# Substitutions in a minibinder against an Agrilactobacillus FeoA-like protein

The target was the ferrous iron transporter FeoA-like domain-containing protein from Agrilactobacillus.

Target sequence: MIPLTEGQIGMVYSVTNNPKLQDKDQHLRDLGFVTGAELHVISSSKDAMIVMVRGSRVALNKDTAALVYIEPMREGSRADWESLDKLAVGGTGRVGAILGKGAIKRRLMDMGITRGVSVLVRKVAPLGDPIQVNIRGYELSLRKSEAQLVLVEEDTHD

Starting binder sequence: MEVIIYRIYRGNYVIYAFMVRDDDGNYKIKVIRFSEDLSKEELKEYARWVLINDFGIVVGEDDKLELEEEEDDDDDGDLSIFIVRIRRN

Here is the predicted structure of the unmutated complex.
């Protein structure tokens, strides 16, 4: 575990206990820094940090941030949404957004890849291209670059 | 070089997708969920971090990041596009 001041922007952390702080722990808990809380580092400057913790934006001076201990969060904290090319074979989800502009976006939509549509990954070629999916009950082959433009809200199976 | 950023609002959370074009015609993509949107300055800082740490792209301390919001011809209204350009000195 490391102090929050050593946290990197863009990393997802889990709040851990600070073994050196007992009584100040309640103030930090009131701000949302409870053991196991998901934490994103948004910005870090010489004097302050801004984090997203349990869905709330919190600004801390560096002295206070040093009292919060963190460790890298395991995979899955961002698992609600992923680009289609990264879903495993057998993975399922629902199209949440189609990225890109113009002709490629229209082509994907014309193929039936539209927001709210269920998708199942059937096969992935050895190099990750093409990717075969089932959409609306029929099979499509997508290039990796096309699948990357399809954001899917994954089914978590939990 | 350009990073394309898509912001998608979804009720009580926001999805950001950070994207750069790879040399082989594919993309490098990082998708992150937040409970609320980032300011433009926060978004530039996060993009710098994603470039370095998720995409393995060198961004020096002297490199300038400029962010612009792009027009989107999609009418769904919950998606915004930003372009972050890196200017090397």
């Amino acid at each position: 575990m490391i102090p929050l001041t050593e946290g990197q922007i863009g990393m997802v952390y889990s709040v851990t206990n600070n073994p050196k702080l007992q009584d100040k722990d309640q103030h930090l808990r009131d701000l949302g820094f409870v053991t196991g809380a998901e934490l994103h580092v948004i910005s870090s400057s010489k004097d302050a940090m801004i984090v997203m913790v349990r869905g709330s934006r919190v600004a801390l001076n560096k002295d206070t941030a040093a009292l919060v201990y963190i460790e890298p969060m395991r995979e899955g904290s961002r698992a609600d949404w992923e680009s289609l090319d990264k879903l495993a074979v057998g993975g399922t989800g629902r199209v949440g957004a189609i990225l890109g502009k113009g002709a490629i976006k229209r082509r994907l939509m014309d193929m039936g890849i539209t927001r709210g549509v269920s998708v199942l990954v059937r096969k992935v070629a050895p190099l990750g291209d093409p990717i075969q999916v089932n959409i609306r009950g029929y099979e499509l082959s997508l290039r990796k670059s096309e699948a990357q433009l399809v954001l899917v809200e994954e089914d978590t199976h939990d | 070089m350009e990073v394309i950023i898509y912001r998608i609002y979804r009720g009580n959370y926001v999805i950001y997708a950070f994207m750069v074009r790879d040399d082989d015609g594919n993309y490098k993509i990082k998708v992150i969920r937040f409970s609320e949107d980032l300011s433009k300055e926060e978004l530039k800082e996060y993009a710098r971090w994603v470039l370095i740490n998720d995409f393995g792209i060198v961004v020096g301390e002297d490199d300038k990041l400029e962010l612009e919001e792009e027009e989107d011809d999609d009418d769904d209204g919950d998606l915004s596009i930003f372009i972050v350009r890196i200017r090397r000195n």

All structures and effects on binding described here were predicted computationally, not measured.

## Trial 1: Ile15 to Leu and Val31 to Gly

Changing binder Ile15 to Leu and Val31 to Gly caused a large predicted loss of binding. Both strand residues had packed against target Trp81, and the variant could not be placed reliably. Removing valine's side chain may have weakened both packing and strand, but neither substitution was tested alone.

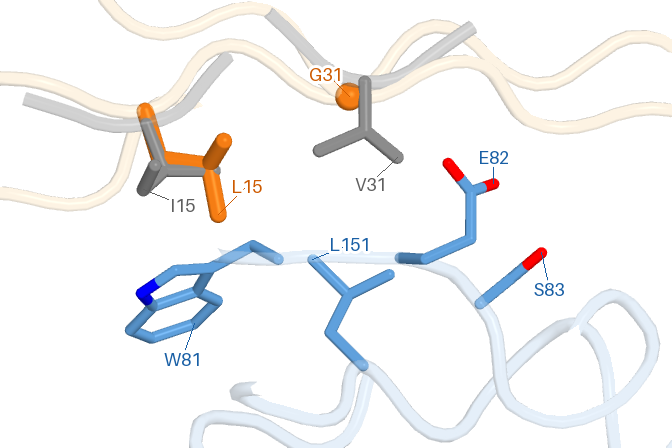
Ile15 to Leu and Val31 to Gly overlaid near target Trp81, with old side chains gray, new ones orange and target residues blue. Throughout, dashed lines are the polar contacts of just the one model drawn; the description keeps to bonds found in a majority of the models.

## Trial 2: Asn26 to Leu and Glu36 to Arg

With Asn26 changed to Leu and Glu36 to Arg, predicted binding was improved. On the third strand, Leu26 gave up asparagine's hydrogen bond to the target Ser145 backbone but packed against Lys144, Ser145 and Gln148. In a loop, position 36 exchanged a salt bridge with target Arg57 for one with Glu38. The binder also shifted, and neither substitution could be credited individually. This variant became the current lead.

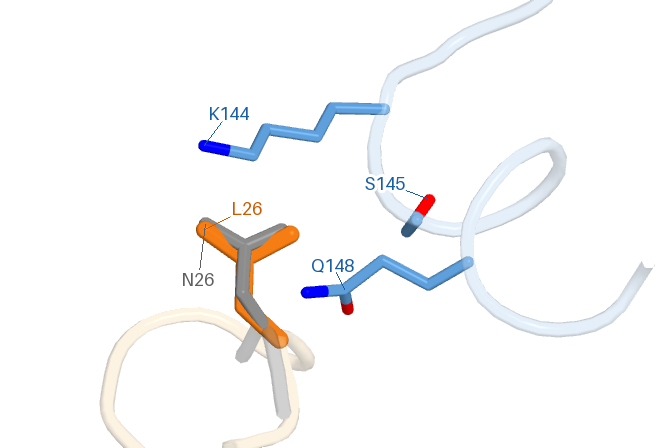
Asn26 to Leu beside target Lys144, Ser145 and Gln148.

## Trial 3: Arg33 to Phe

Replacing Arg33 with Phe reduced predicted binding. This third-strand arginine had hydrogen-bonded to the target Arg78 backbone, which a phenyl ring cannot do. Phe33 packed against target Arg78 and Trp81, the pose moved, and binder Tyr13 lost its hydrogen bond to Trp81. The added packing apparently did not compensate.

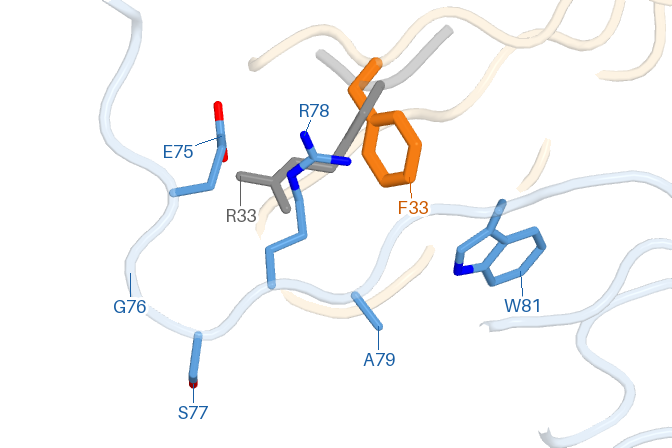
Arg33 to Phe near target Ser77, Arg78 and Trp81.

## Trial 4: Tyr9 to Phe and Asp76 to Glu

Substituting Tyr9 to Phe and Asp76 to Glu left predicted binding unchanged. Position 9 made no persistent target contact in either form. The longer Glu76 turned a marginal loop contact with target Arg115 into a salt bridge, but binder Asp74 lost its bridge to target Lys105, possibly offsetting it. The current lead was retained.

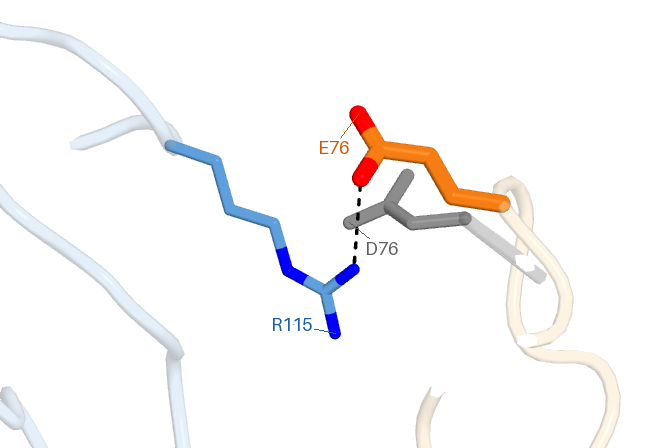
Asp76 to Glu beside target Arg115.

## Trial 5: Tyr13 to Arg and Ala17 to Glu

Tyr13 to Arg with Ala17 to Glu sharply reduced predicted binding. No dependable pose emerged. On the second strand, Tyr13 had hydrogen-bonded to target Trp81 and Glu153, while Ala17 had grazed target Leu99 and Leu151. Losing the tyrosine or placing a charge beside those leucines could each have been responsible.

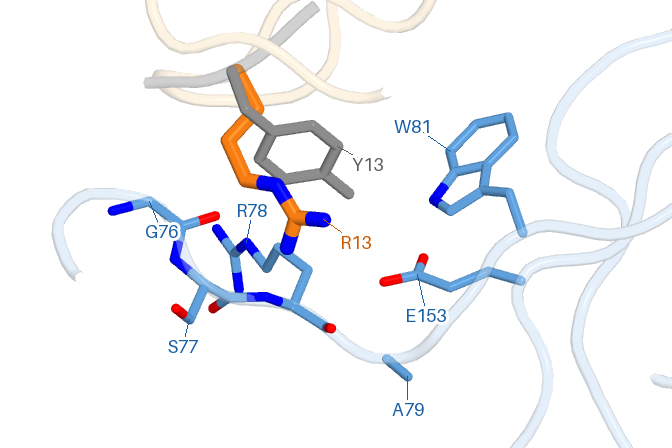
Tyr13 to Arg overlaid near target Trp81 and Glu153.

## Trial 6: Asp74 to Tyr

Changing Asp74 to Tyr made no appreciable difference to predicted binding. The loop residue lost its salt bridge to target Lys105 but still packed against it and gained a hydrogen bond to target Arg106, suggesting a roughly even exchange. The substitution was not kept.

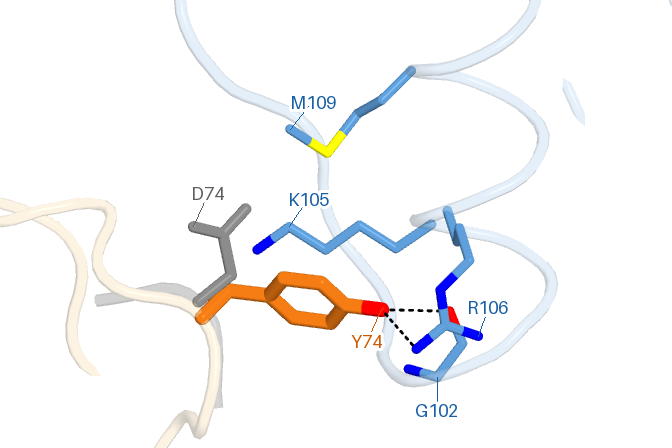
Asp74 to Tyr near target Lys105 and Arg106.

## Trial 7: Ile29 to Val

Shortening Ile29 to Val left predicted binding unchanged. The third-strand residue stopped packing against target Gln148, but its backbone hydrogen bond to target Lys86, which needs no particular side chain, survived. The pose shifted, and binder Tyr27 packed against Gln148 instead. Ile29 was retained.

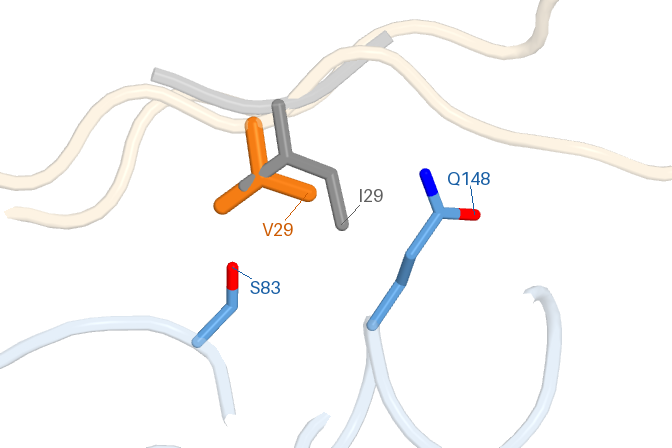
Ile29 to Val near target Ser83 and Gln148.

## Trial 8: Glu42 to Leu

Glu42 to Leu produced a predicted gain. In the first helix, glutamate had hydrogen-bonded to the target Gly55 backbone, whereas leucine only brushed target Glu38. Elsewhere, salt bridges formed from binder Arg10 to target Glu153 and from binder Arg33 to target Asp80. Removing a negative charge near Glu38 may have helped, as leucine's own contact explained little. This variant became the current lead.

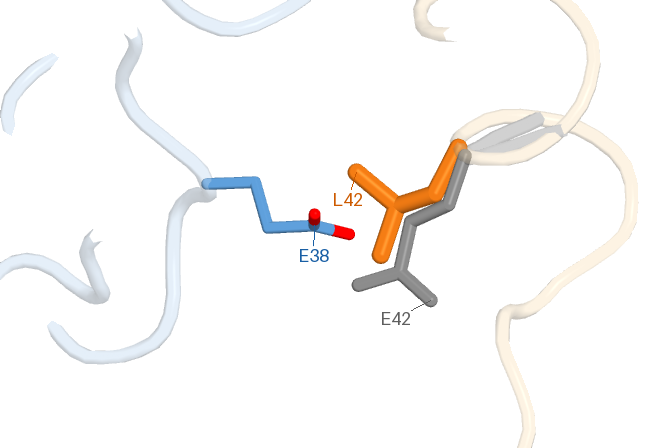
Glu42 to Leu beside target Glu38.

## Trial 9: Arg10 to Leu

When Arg10 was replaced with Leu, predicted binding fell. The first-strand residue still packed against target Trp81 but could no longer form a salt bridge with Glu153. Binder Tyr13 and Arg33 also lost hydrogen bonds, suggesting that Arg10 supported a wider polar network.

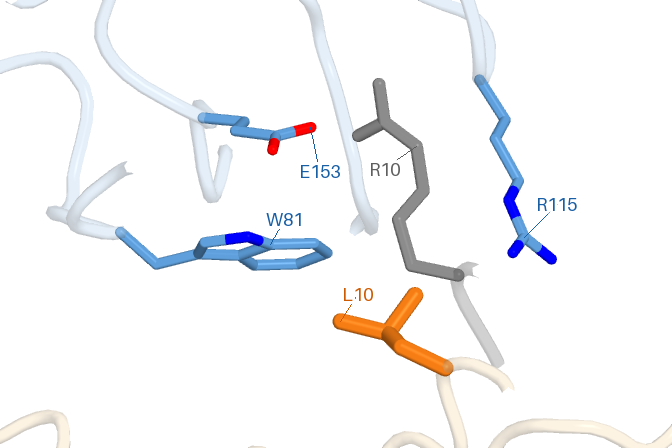
Arg10 to Leu near target Trp81, Arg115 and Glu153.

## Trial 10: Ala17 to Val

Enlarging Ala17 to Val was neutral for predicted binding. Valine packed against target Leu151, which alanine had only grazed, but binder Tyr27 lost contact with target Leu149. The site seemed to tolerate a little more hydrophobic bulk without rewarding it, and Ala17 stayed.

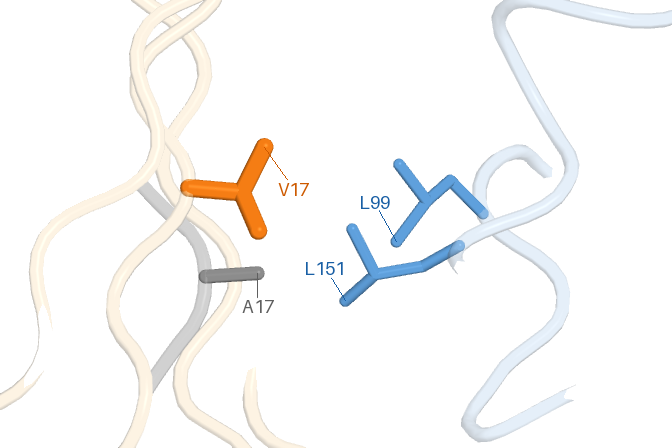
Ala17 to Val beside target Leu99 and Leu151.

## Trial 11: Arg33 to Met

Arg33 to Met gave a predicted loss. In the current lead, arginine formed salt bridges with target Glu75 and Asp80 and hydrogen bonds with the Arg78 and Ala79 backbones. Methionine, long but uncharged, only packed against target Trp81. Binder Tyr13 also lost its hydrogen bonds, so the damage probably spread beyond position 33.

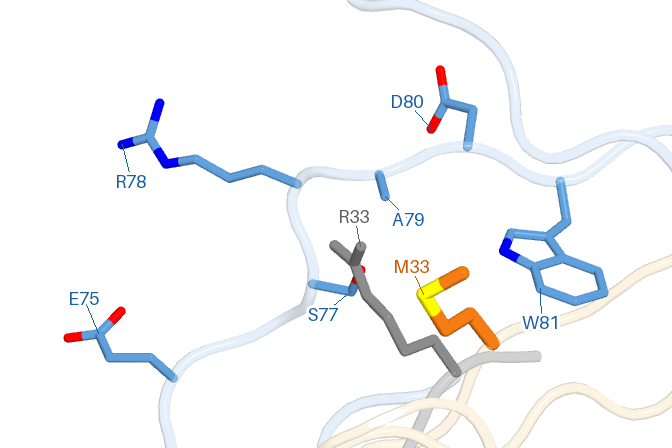
Arg33 to Met near target Glu75, Asp80 and Trp81.

## Trial 12: Tyr46 to Arg

After Tyr46 was changed to Arg, predicted binding was unchanged. The helix residue traded packing and a hydrogen bond with target His40 for packing on Val12 and a hydrogen bond to the Gly10 backbone. The two arrangements appeared comparable, and Tyr46 was kept.

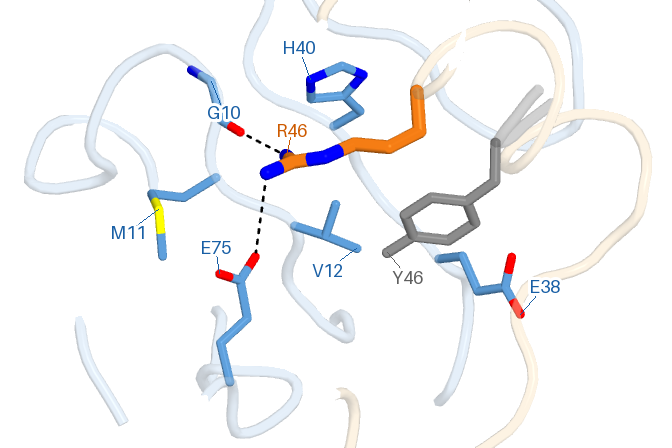
Tyr46 to Arg near target Gly10, Val12 and His40.

## Trial 13: Ile4 to Glu and Tyr6 to Thr

Combining Ile4 to Glu with Tyr6 to Thr left predicted binding level with the current lead. On the first strand, Thr6 preserved packing against target Leu99 but lost tyrosine's hydrogen bond to the Gly100 backbone. Glu4 supplied one where isoleucine had made no lasting contact, plausibly compensating. Neither substitution was carried forward.

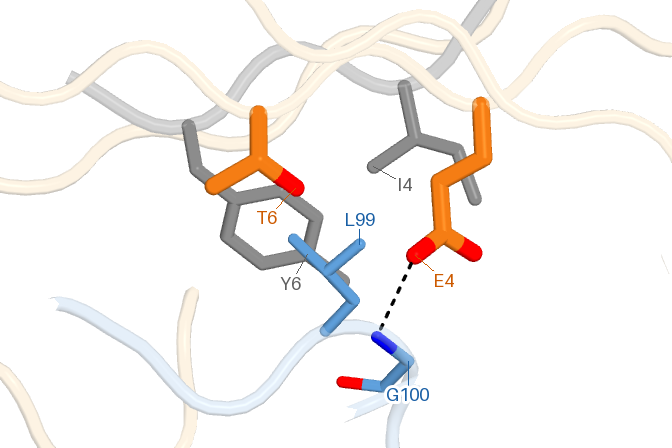
Ile4 to Glu and Tyr6 to Thr beside target Leu99 and Gly100.

## Trial 14: Ala17 to Ile and Arg33 to Trp

Ala17 to Ile together with Arg33 to Trp greatly reduced predicted binding. Ile17 packed against target Leu99 and Leu151, and Trp33 against target Arg78 and Trp81, but arginine's polar contacts and the hydrogen bonds of binder Tyr13 disappeared. Earlier trials pointed toward position 33, although crowding by Ile17 could not be excluded.

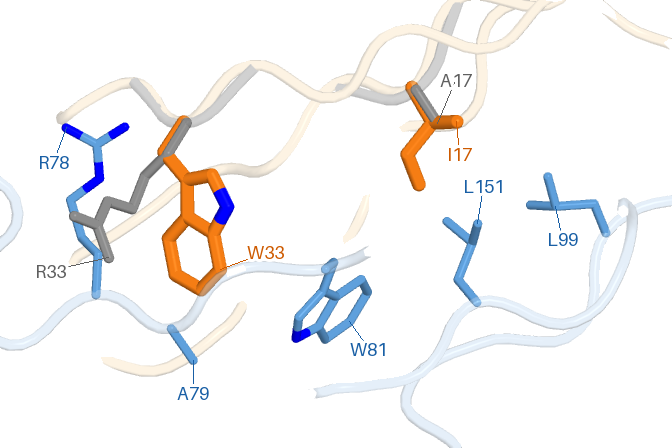
Ala17 to Ile and Arg33 to Trp near target Arg78, Trp81, Leu99 and Leu151.

## Trial 15: Tyr9 to Phe and Ile29 to Val

Pairing Tyr9 to Phe with Ile29 to Val yielded neither a predicted gain nor a loss. As before, position 9 had no stable target contact, and Val29 kept the backbone bond to target Lys86 while losing packing on Gln148. The current lead stood.

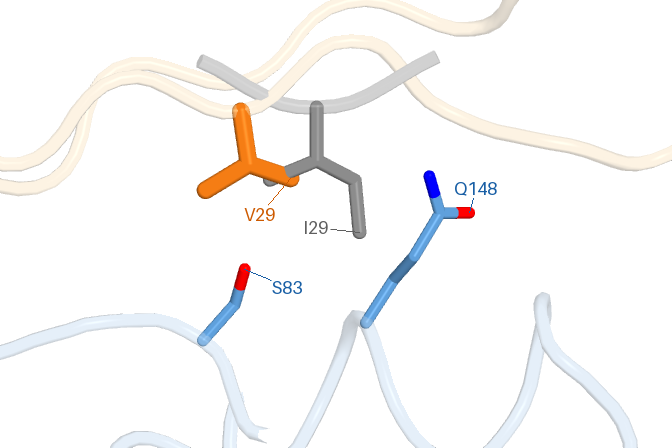
Ile29 to Val near target Ser83 and Gln148.

## Trial 16: Asp74 to Tyr and Val84 to Leu

With Asp74 changed to Tyr and Val84 to Leu, predicted binding held steady. Tyr74 packed against target Lys105, Arg106 and Met109, while binder Asp72 took over the salt bridge to Lys105, suggesting redundancy among these acidic residues. Position 84, on the fifth strand, made no consistent target contact. Neither substitution was adopted.

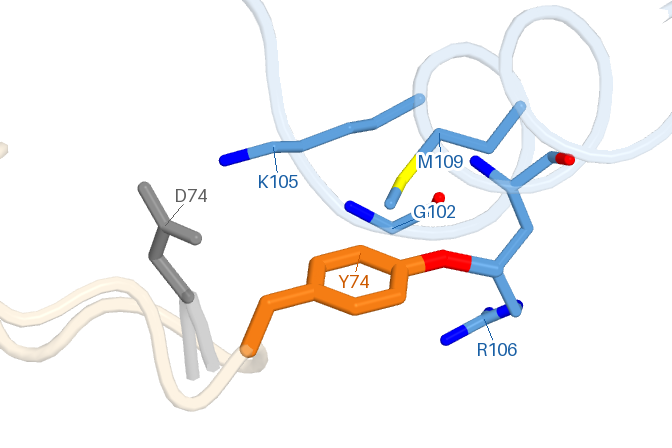
Asp74 to Tyr near target Lys105, Arg106 and Met109.

## Trial 17: Leu26 to Asn and Arg36 to Tyr

Reverting Leu26 to Asn while changing Arg36 to Tyr reduced predicted binding. Asn26 regained its hydrogen bond to the target Ser145 backbone in place of leucine's packing there. Arg36 had only skimmed target Met73, and Tyr36 made similarly faint contacts with target Glu38, His40 and Arg54. This was consistent with a preference for Leu26, although position 36 had again changed alongside it.

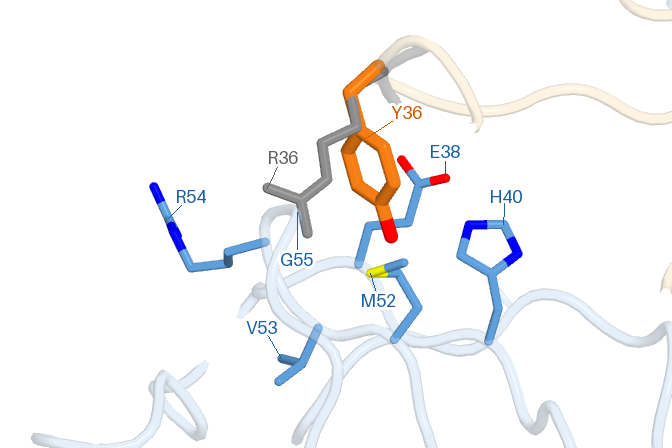
Arg36 to Tyr near target Glu38, His40 and Arg54.

## Trial 18: Tyr27 to Phe and Arg33 to Gln

Tyr27 to Phe with Arg33 to Gln resulted in a predicted loss. On the third strand, Phe27 preserved the backbone bond to target Gln148 and packing on Leu149. Gln33, polar but shorter and neutral, scarcely reached target Arg78 and Asp80, and binder Tyr13 again lost its hydrogen bond to target Trp81. Position 33 was therefore the likelier cause.

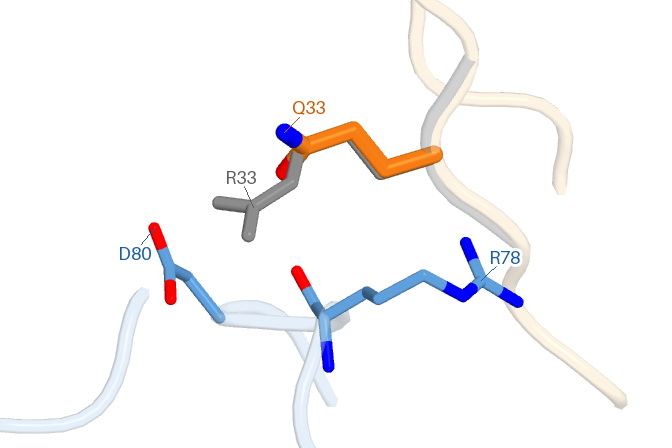
Arg33 to Gln beside target Arg78 and Asp80.

## Final design and the target's preferences

The best design came from trial 8 and carried Asn26 to Leu, Glu36 to Arg and Glu42 to Leu. Its interface was modelled with confidence, and predicted binding was improved over the start.

Final binder sequence: MEVIIYRIYRGNYVIYAFMVRDDDGLYKIKVIRFSRDLSKELLKEYARWVLINDFGIVVGEDDKLELEEEEDDDDDGDLSIFIVRIRRN

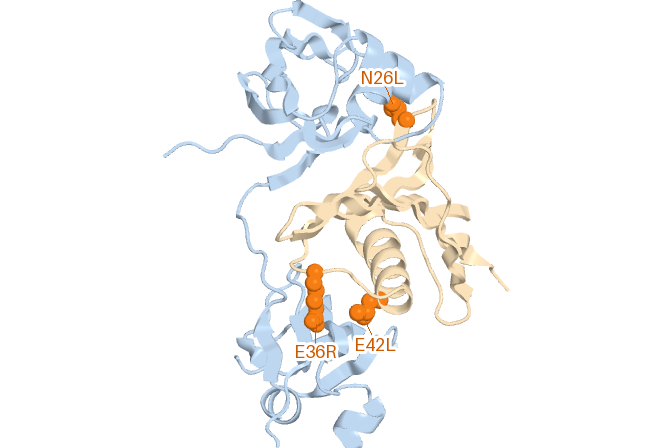
The final complex, with the target pale blue, the binder pale orange and side chains differing from the start as orange spheres.

The predictions favored hydrophobic packing around target Trp81, supplied by binder Ile8, Ile15 and Val31, bordered by polar contacts from Arg10 and Tyr13 to target Glu153 and from Arg33 to target Glu75 and Asp80. Arg33 had the strongest support: every variant replacing it lost predicted binding, along with the hydrogen bond from Tyr13 to Trp81.

Beyond this patch, the models favored leucine over glutamate at binder position 42 and, less certainly, Leu26 against target Lys144 and Ser145, paired with Arg36. Binder positions 27 and 29 contributed backbone hydrogen bonds, while an acidic binder loop complemented target Lys105 and Arg115. Positions 9, 29, 46, 74 and 76 tolerated the alternatives tried.

The predictions argued against trading Arg10 or Arg33 for uncharged side chains, even ones that added packing. They also disfavored Leu15 with Gly31 and Arg13 with Glu17, both of which altered residues contacting target Trp81.